User: The target is a bacterial HNH domain-containing protein, or possibly one domain of it: MYERDPELRRAAIRLHGTRCLACGFDFEEAYGERGRGYIEVHHLKPVSALGGPAAVDPRADLTVLCANCHRMVHRRRDRVLGLEELREIVRAARGVKSERKGETGGDATTRNPAAGA

The starting design is a 78-residue minibinder: QRIEDLMDDPETVRYVRRLAREFVEKNGLKEFALVILTPRGPNIYIKVEDVRVTVTNANTGKSKEVSIEEFKEFIAKQ

The two are predicted to dock like this:
Amino acid sequence: MYERDPELRRAAIRLHGTRCLACGFDFEEAYGERGRGYIEVHHLKPVSALGGPAAVDPRADLTVLCANCHRMVHRRRDRVLGLEELREIVRAARGVKSERKGETGGDATTRNPAAGA
Amino acid sequence: QRIEDLMDDPETVRYVRRLAREFVEKNGLKEFALVILTPRGPNIYIKVEDVRVTVTNANTGKSKEVSIEEFKEFIAKQ
């Protein structure tokens, strides 16, 4: 199974780290030493598609997700989520606006940055 | 023939050669790590670091370390 290739897993972890790129969950933060080094590797291009990827570039074609996010990208068999779509879903659920920069209501009066330089 | 010795099947060698060539043509021969997924044979790992190329058979774990020039010759064959 392509998704179980240990070299792809190692390359993905070396390139992307072990913090979920969708939700920010870190197994070591949550579980200490028991969680160290644990993350799930997800293929951004579906292997099951007709003519699926025959060459995998771990930098461009793989990402790292926690178990919850990895289950969510596959929750519907007919539609595997892209990473940016999953990020938007997570942000919306947390109350973070999913709008891009340039909100019309955000011109001058709605920005109140914390102190800082 | 050294890279070819990692694979038992001439069709697998040609497949790996073609995909590696296509990747290099698209992305250039710079530092990269690539995994070629073969239909019936082993996955083949190709890592280019500076002036060295390491090609690994994922099933056996055997690797060949070759020069950039040897790798270019490998992907240029048919």
């Amino acid at each position: 199974m392509y998704e179980r290739d240990p070299e792809l897993r190692r390359a993905a972890i070396r390139l992307h780290g072990t913090r979920c790129l969708a939700c920010g969950f870190d197994f070591e933060e949550a579980y200490g030493e028991r969680g160290r080094g644990y993350i799930e590797v997800h293929h951004l291009k579906p292997v099951s598609a007709l003519g699926g990827p025959a060459a995998v570039d771990p930098r461009a074609d793989l990402t790292v997700l926690c178990a919850n996010c990895h289950r969510m990208v596959h929750r519907r068999r007919d539609r595997v989520l892209g990473l940016e779509e999953l990020r938007e879903i997570v942000r919306a659920a947390r109350g973070v606006k999913s709008e891009r920069k340039g909100e019309t209501g955000g011109d001058a009066t709605t920005r109140n940055p914390a102190a800082g330089a | 023939q050294r890279i070819e010795d990692l694979m038992d099947d001439p069709e697998t060698v040609r497949y790996v050669r073609r995909l590696a060539r296509e990747f290099v043509e698209k992305n250039g021969l710079k530092e990269f790590a690539l995994v070629i997924l073969t239909p019936r044979g082993p996955n083949i790992y190709i890592k280019v670091e500076d002036v060295r190329v390491t090609v690994t058979n994922a099933n056996t774990g055997k690797s060949k370390e070759v020069s950039i020039e040897e790798f270019k010759e490998f992907i240029a064959k048919q």

How does it sit on the target?

Reply: All structures and binding outcomes here are computed, not measured. The binder's first strand runs beside a target strand, with backbone hydrogen bonds from Val35 to target Val56 and from Leu37 to target Ala54. Leu19 and Phe23, on the binder's first helix, rest against target Ala54 and Asp57 respectively. Binder Asn43 and Tyr45 both hydrogen-bond to target Asp5. Each variant is compared with the parent, meaning the best design so far.

User: What does Tyr15Trp do?

Reply: Tyr15, on the first helix, only grazes target Ala54. The variant is predicted to bind better and becomes the parent. Trp15 lies against target Pro53, probably because its broader ring offers the proline a good stacking surface.

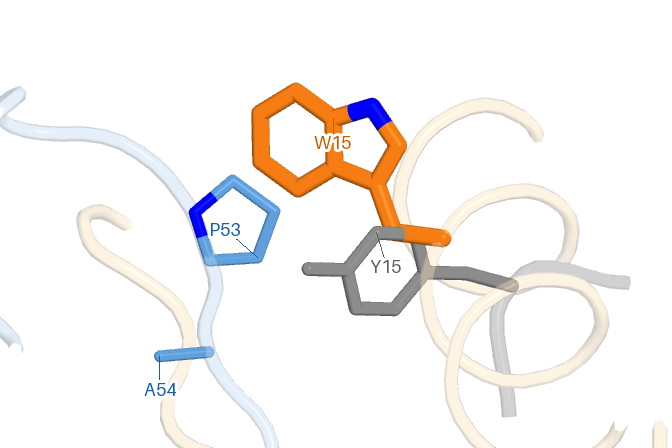
Tyr15Trp is shown with the old side chain gray, the new one orange, and target Pro53 and Ala54 blue. Dashes in these pictures mark polar contacts in a single prediction; the text goes by what most predictions agree on, which may be fewer bonds.

User: What about Val35Leu?

Reply: Besides its backbone bond, Val35 touches target Leu8. The edit is predicted to be deleterious. Leucine keeps those contacts, but binder Asn43 and Tyr45 lose their hydrogen bonds to target Asp5, suggesting that extra bulk here displaces neighboring parts of the interface.

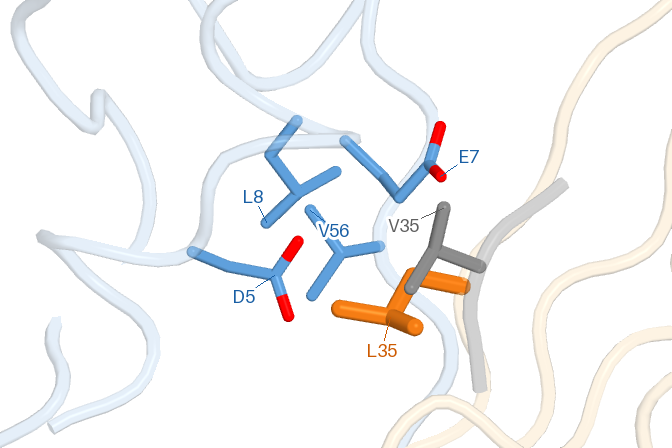
Val35Leu is shown with target Asp5, Glu7, Leu8 and Val56.

User: And Val51Gly?

Reply: Val51 sits in a binder loop with no lasting target contact. The variant is superior by the score, so the edit is carried forward. Glycine makes no steady contact either, and the interface does not explain the gain.

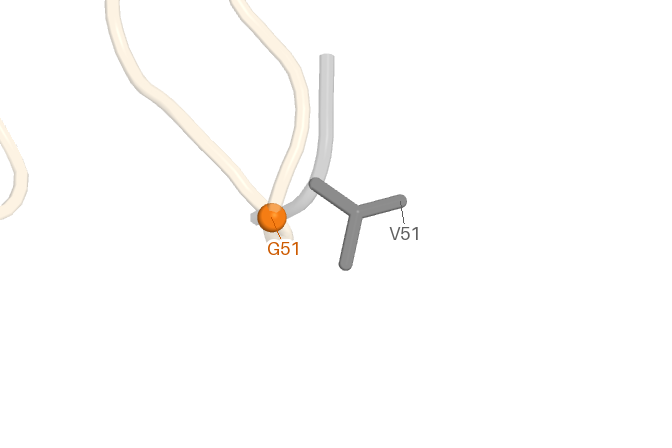
Val51Gly is shown with no target residue near enough to draw.

User: How does Leu34Met fare?

Reply: Leu34, on the first strand, lies against target Ala55 and Asp57. The variant is predicted to bind far worse and cannot be placed reliably on the target. Methionine is also hydrophobic, so leucine's branched, less flexible shape may be what matters.

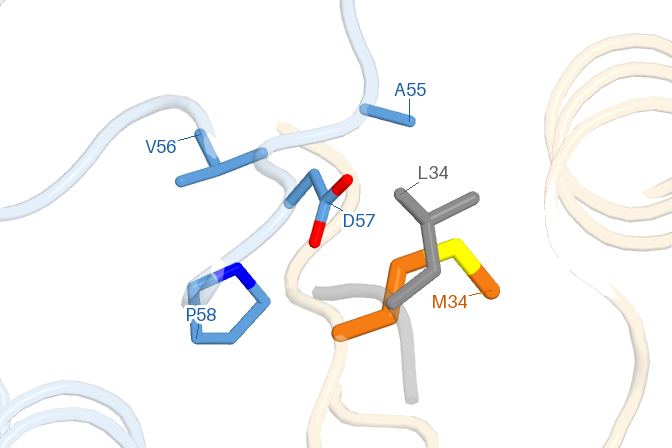
Leu34Met appears beside target Ala55, Val56, Asp57 and Pro58.

User: What happens with Leu37Glu?

Reply: In the parent, Leu37 nestles among target Tyr2, Leu8 and Val56. The edit is predicted to be strongly deleterious. No dependable binding arrangement emerges, plausibly because burying a carboxylate in this hydrophobic patch is costly.

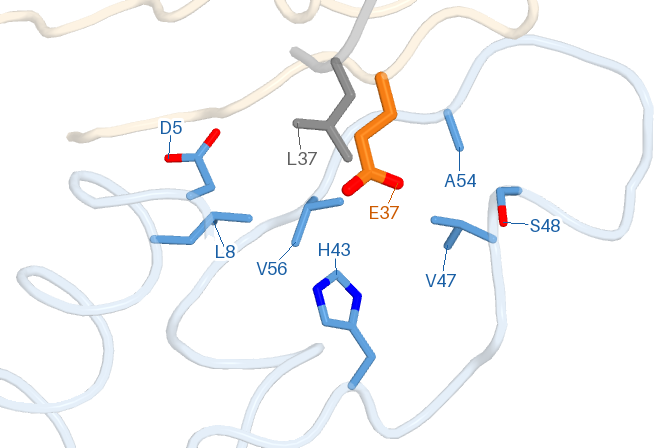
Leu37Glu is drawn among target residues including Leu8, Val47, Ala54 and Val56.

User: And Ala58Lys?

Reply: Ala58, in a binder loop, just brushes target Asp5. The variant is far inferior by the score, and its position on the target is uncertain. Lysine might seem a natural partner for aspartate, but there may be too little room for a long side chain.

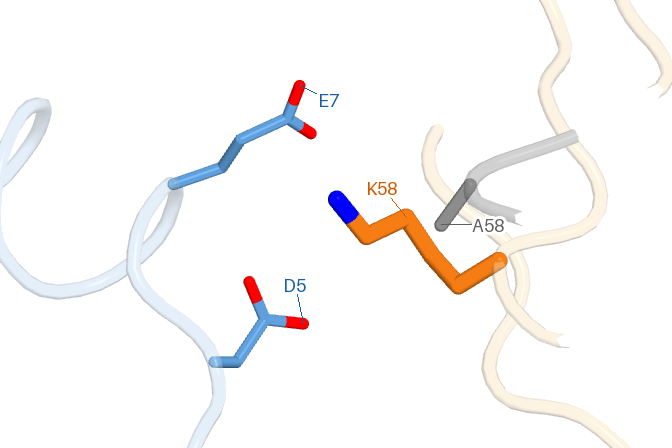
Ala58Lys is shown near target Asp5 and Glu7.

User: What does Trp15Phe change?

Reply: Trp15 rests on target Pro53. This variant is predicted to bind worse, so tryptophan stays. Phenylalanine still reaches the proline, though binder Asn43 no longer presses against target Asp5. The smaller ring probably covers the proline less fully.

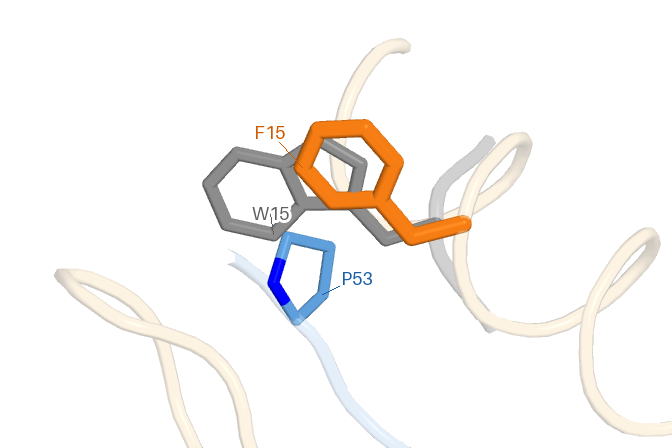
Trp15Phe appears next to target Pro53.

User: How about Val35Trp?

Reply: Val35 meets target Leu8 and bonds to the backbone of target Val56. The edit is predicted to be highly deleterious. Tryptophan retains these contacts, reaches target Glu7, Ala11 and Pro58, and hydrogen-bonds to target Asp5. However, binder Asn43 and Tyr45 lose their packing against the target. The large ring seems to gain its contacts by crowding out its neighbors.

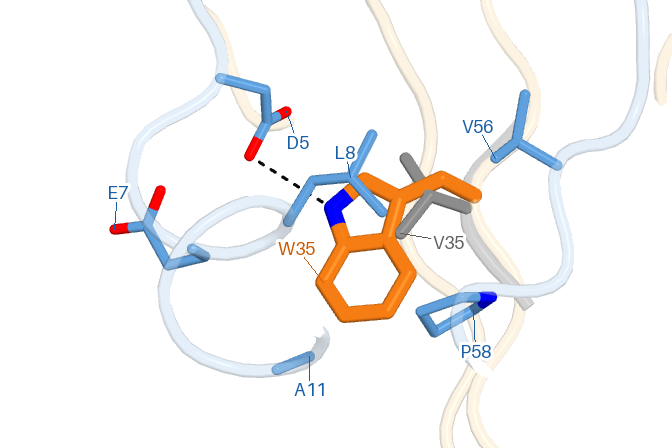
Val35Trp is drawn with target Asp5, Glu7, Leu8, Ala11, Val56 and Pro58.

User: What about Ala33Tyr?

Reply: Ala33, on the first strand, only skims target Asp57 and Pro58. The variant is predicted to bind better and becomes the parent. Tyr33 lies against target Glu7, Ala11 and Pro58 and hydrogen-bonds to that glutamate, while binder Leu19 gains contact with target Ala55. The ring likely fills space that alanine leaves empty while supplying a polar partner for the acid.

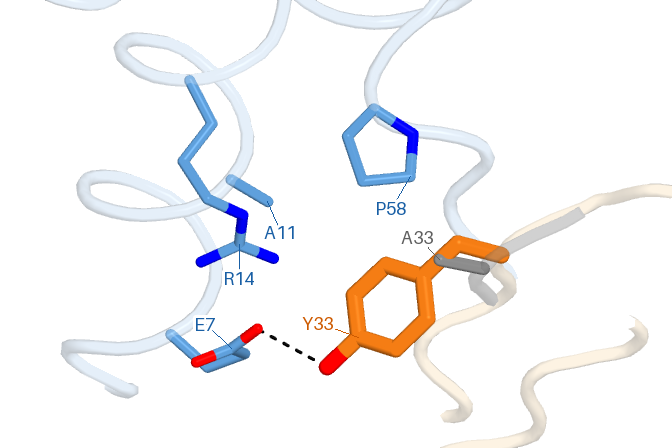
Ala33Tyr is shown with target Glu7, Ala11, Arg14 and Pro58.

User: And Phe23Ile?

Reply: Phe23 leans from the first helix onto target Asp57. The variant is predicted to bind much worse, with no trustworthy model of the complex. Isoleucine may lack the ring's reach and flat face, or support the helix less well.

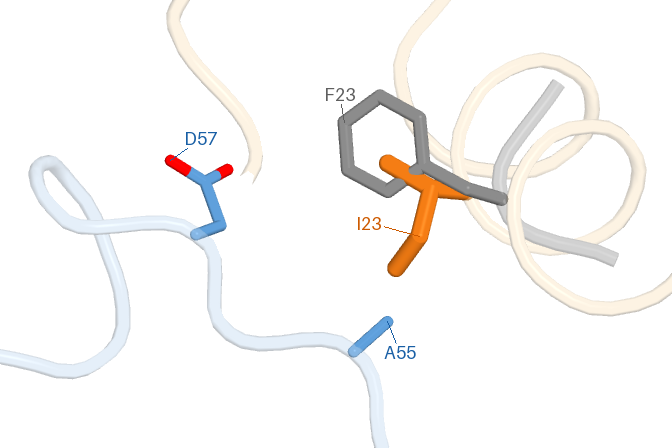
Phe23Ile appears beside target Ala55 and Asp57.

User: How does Tyr45Glu do?

Reply: Tyr45, on the second strand, hydrogen-bonds to target Asp5 and lies against both it and target Glu7. The variant is inferior by the score. Glutamate keeps only the Glu7 contact. Binder Asn43 and Ala58 now engage that target residue too, but binder Tyr33 loses its hydrogen bond to it. An acid probably suits this acidic patch poorly.

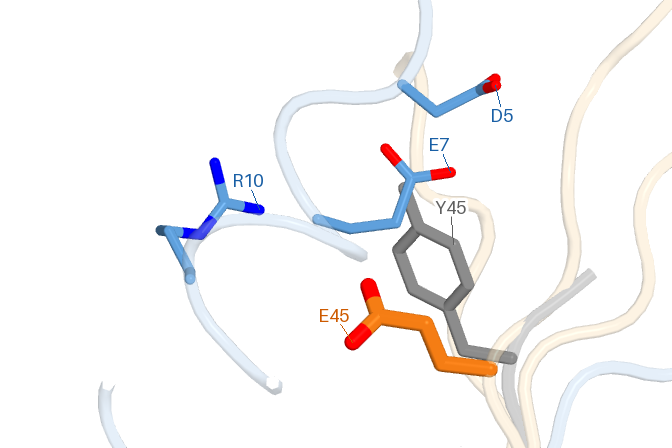
Tyr45Glu is drawn with target Asp5, Glu7 and Arg10.

User: What comes of Leu37Tyr?

Reply: Leu37 contacts target Tyr2, Leu8 and Val56. The variant is predicted to bind far worse. Tyrosine keeps the backbone bond but misses target Tyr2, and among other shifts binder Asn43 loses its hydrogen bond to target Asp5. The patch appears to need leucine's size and shape as well as a nonpolar surface.

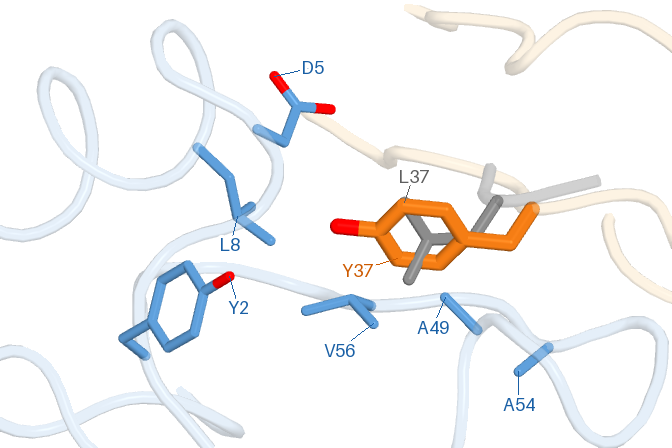
Leu37Tyr is shown among target residues including Tyr2, Leu8, Ala54 and Val56.

User: And Tyr33Arg?

Reply: Tyr33 covers target Glu7, Ala11 and Pro58, with a hydrogen bond to the glutamate. The edit is predicted to be deleterious. Arginine forms a salt bridge with target Glu7, but gives up the ring's packing and brings its positive charge near target Arg14. Those costs likely outweigh the new pairing.

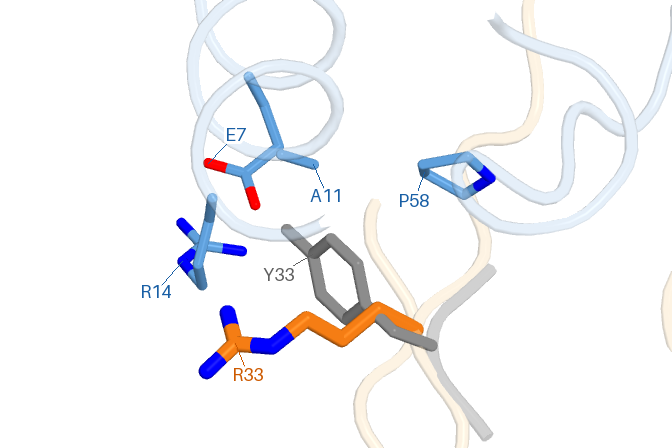
Tyr33Arg appears with target Glu7, Ala11, Arg14 and Pro58.

User: What does Ile36Val do?

Reply: Ile36, on the first strand, makes only glancing contact with target Ala54 and Ala55. The edit is predicted to be neutral, and the parent keeps isoleucine. Valine touches the same residues just as lightly, so the missing methyl group probably contributes little.

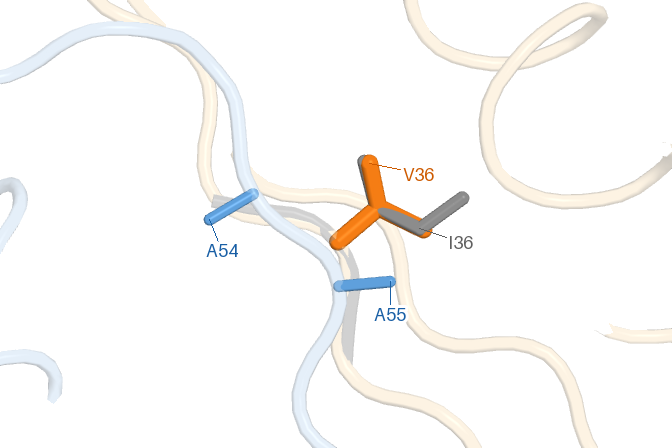
Ile36Val is drawn beside target Ala54 and Ala55.

User: How about Ala58Gln?

Reply: Ala58 sits at the fringe of the interface, by target Asp5. The variant is far inferior by the score. Glutamine merely brushes target Asp5 and Pro6, which does not explain so large a drop. Taken with the lysine result, it suggests that this loop position needs a small residue.

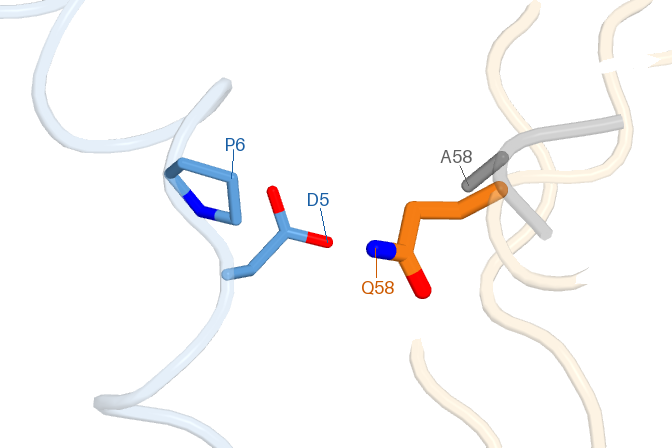
Ala58Gln is shown near target Asp5 and Pro6.

User: What happens with Tyr33Trp?

Reply: Tyr33 spans target Glu7, Ala11 and Pro58. The variant is predicted to bind much worse. Tryptophan keeps the contacts with target Glu7 and Ala11, including the hydrogen bond, but trades target Pro58 for Arg14, while binder Leu19 leaves target Ala55. As with arginine, losing the proline contact may matter, and the wider ring may fit poorly.

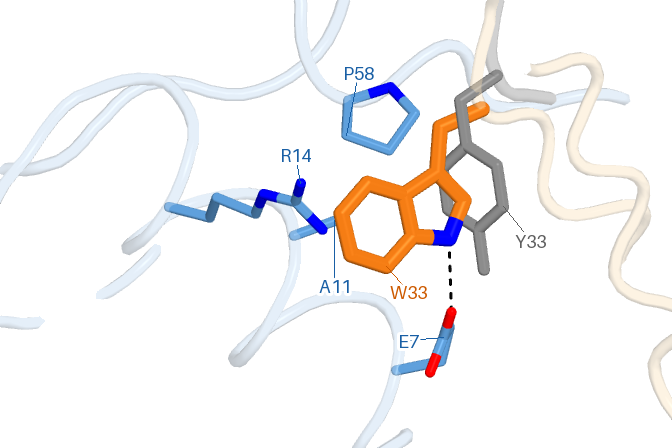
Tyr33Trp is drawn with target Glu7, Ala11, Arg14 and Pro58.

User: And Leu19Ile?

Reply: In the parent, Leu19 lies across target Pro53, Ala54 and Ala55. The variant is inferior by the score. Isoleucine loses target Ala54, although binder Leu37 picks up target Val47. Branching closer to the backbone probably suits both the helix and this surface less well.

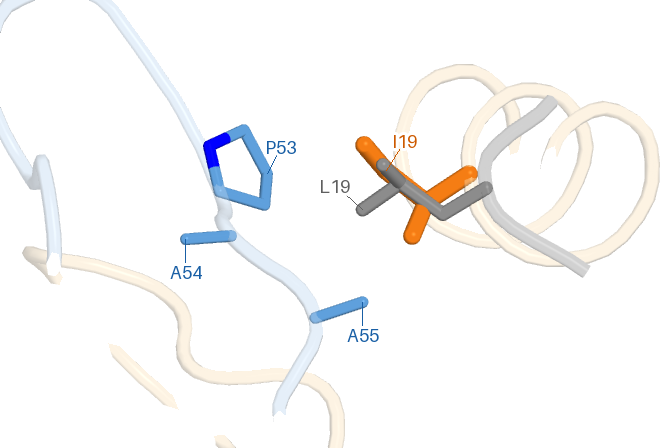
Leu19Ile appears beside target Pro53, Ala54 and Ala55.

User: What about Leu37Gly?

Reply: Leu37 occupies the patch formed by target Tyr2, Leu8 and Val56. The edit is predicted to be severely deleterious. Glycine retains only the backbone bond to target Ala54. New contacts from binder Ile36 and Thr38 apparently cannot replace the lost hydrophobic packing, and glycine may also loosen the strand.

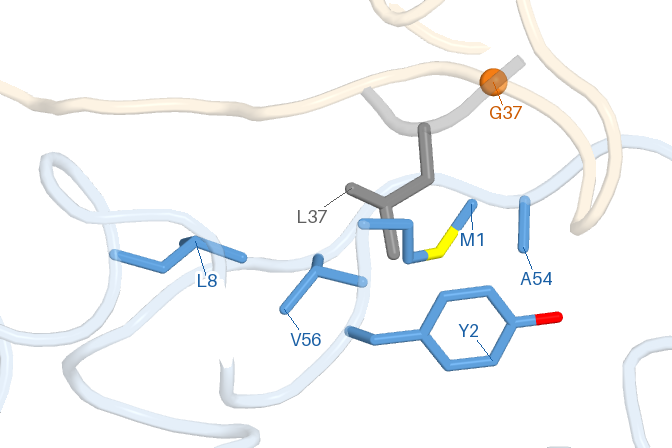
Leu37Gly is shown with target Met1, Tyr2, Leu8, Ala54 and Val56.

User: How does Tyr45Lys fare?

Reply: Tyr45 lies over target Asp5 and Glu7, hydrogen-bonding to the aspartate. The variant is predicted to bind far worse. Lysine forms a salt bridge with target Asp5, but the ring's packing disappears, as does binder Asn43's hydrogen bond to that residue. Since neither charge matches tyrosine here, a ring bearing a hydrogen-bond donor seems more valuable than charge alone.

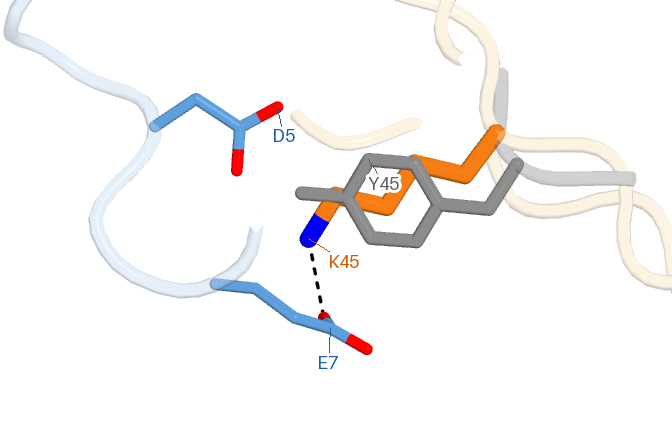
Tyr45Lys is drawn near target Asp5 and Glu7.

User: Which design is best overall?

Reply: Tyr15Trp/Ala33Tyr/Val51Gly is predicted to bind far better than the start, with a confidently modelled interface. Its sequence is: QRIEDLMDDPETVRWVRRLAREFVEKNGLKEFYLVILTPRGPNIYIKVEDGRVTVTNANTGKSKEVSIEEFKEFIAKQ

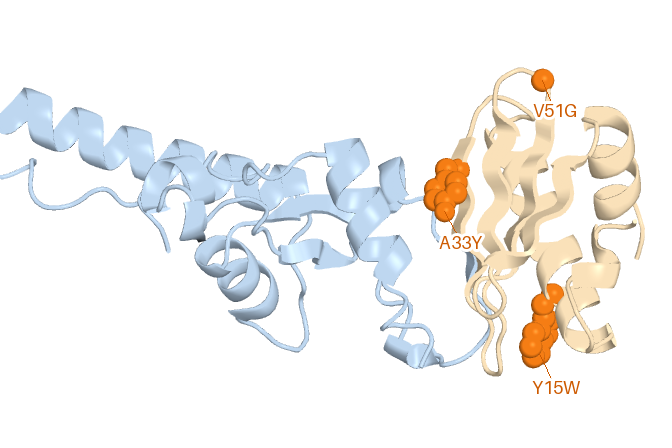
The final complex is shown with the target pale blue, the binder pale orange, and the side chains that differ from the start as orange spheres.

User: What does this target want from a binder?

Reply: The predictions favor a strand that pairs with the backbone of target Ala54 and Val56 and carries closely fitted hydrophobic side chains: Leu34 against target Ala55 and Asp57, compact Val35 against target Leu8, and Leu37 among target Tyr2, Leu8 and Val56. On the binder's helix, they favor broad Trp15 over target Pro53, Leu19 along the target strand, and aromatic Phe23 against target Asp57.

At the target's acidic Asp5 and Glu7, they favor binder Tyr33 and Tyr45, which combine packing with hydrogen bonding, supported by binder Asn43. In the binder's loops, they prefer small Ala58 and, for unclear reasons, Gly51.

On the binder, they argue against replacing either interface tyrosine with a charged residue, even for a salt bridge, against tryptophan at position 33, and against more bulk at 35 or 58. An acid, a ring or glycine at 37 is strongly disfavored, and even similar hydrophobic replacements at 19, 23 and 34 are predicted to weaken binding.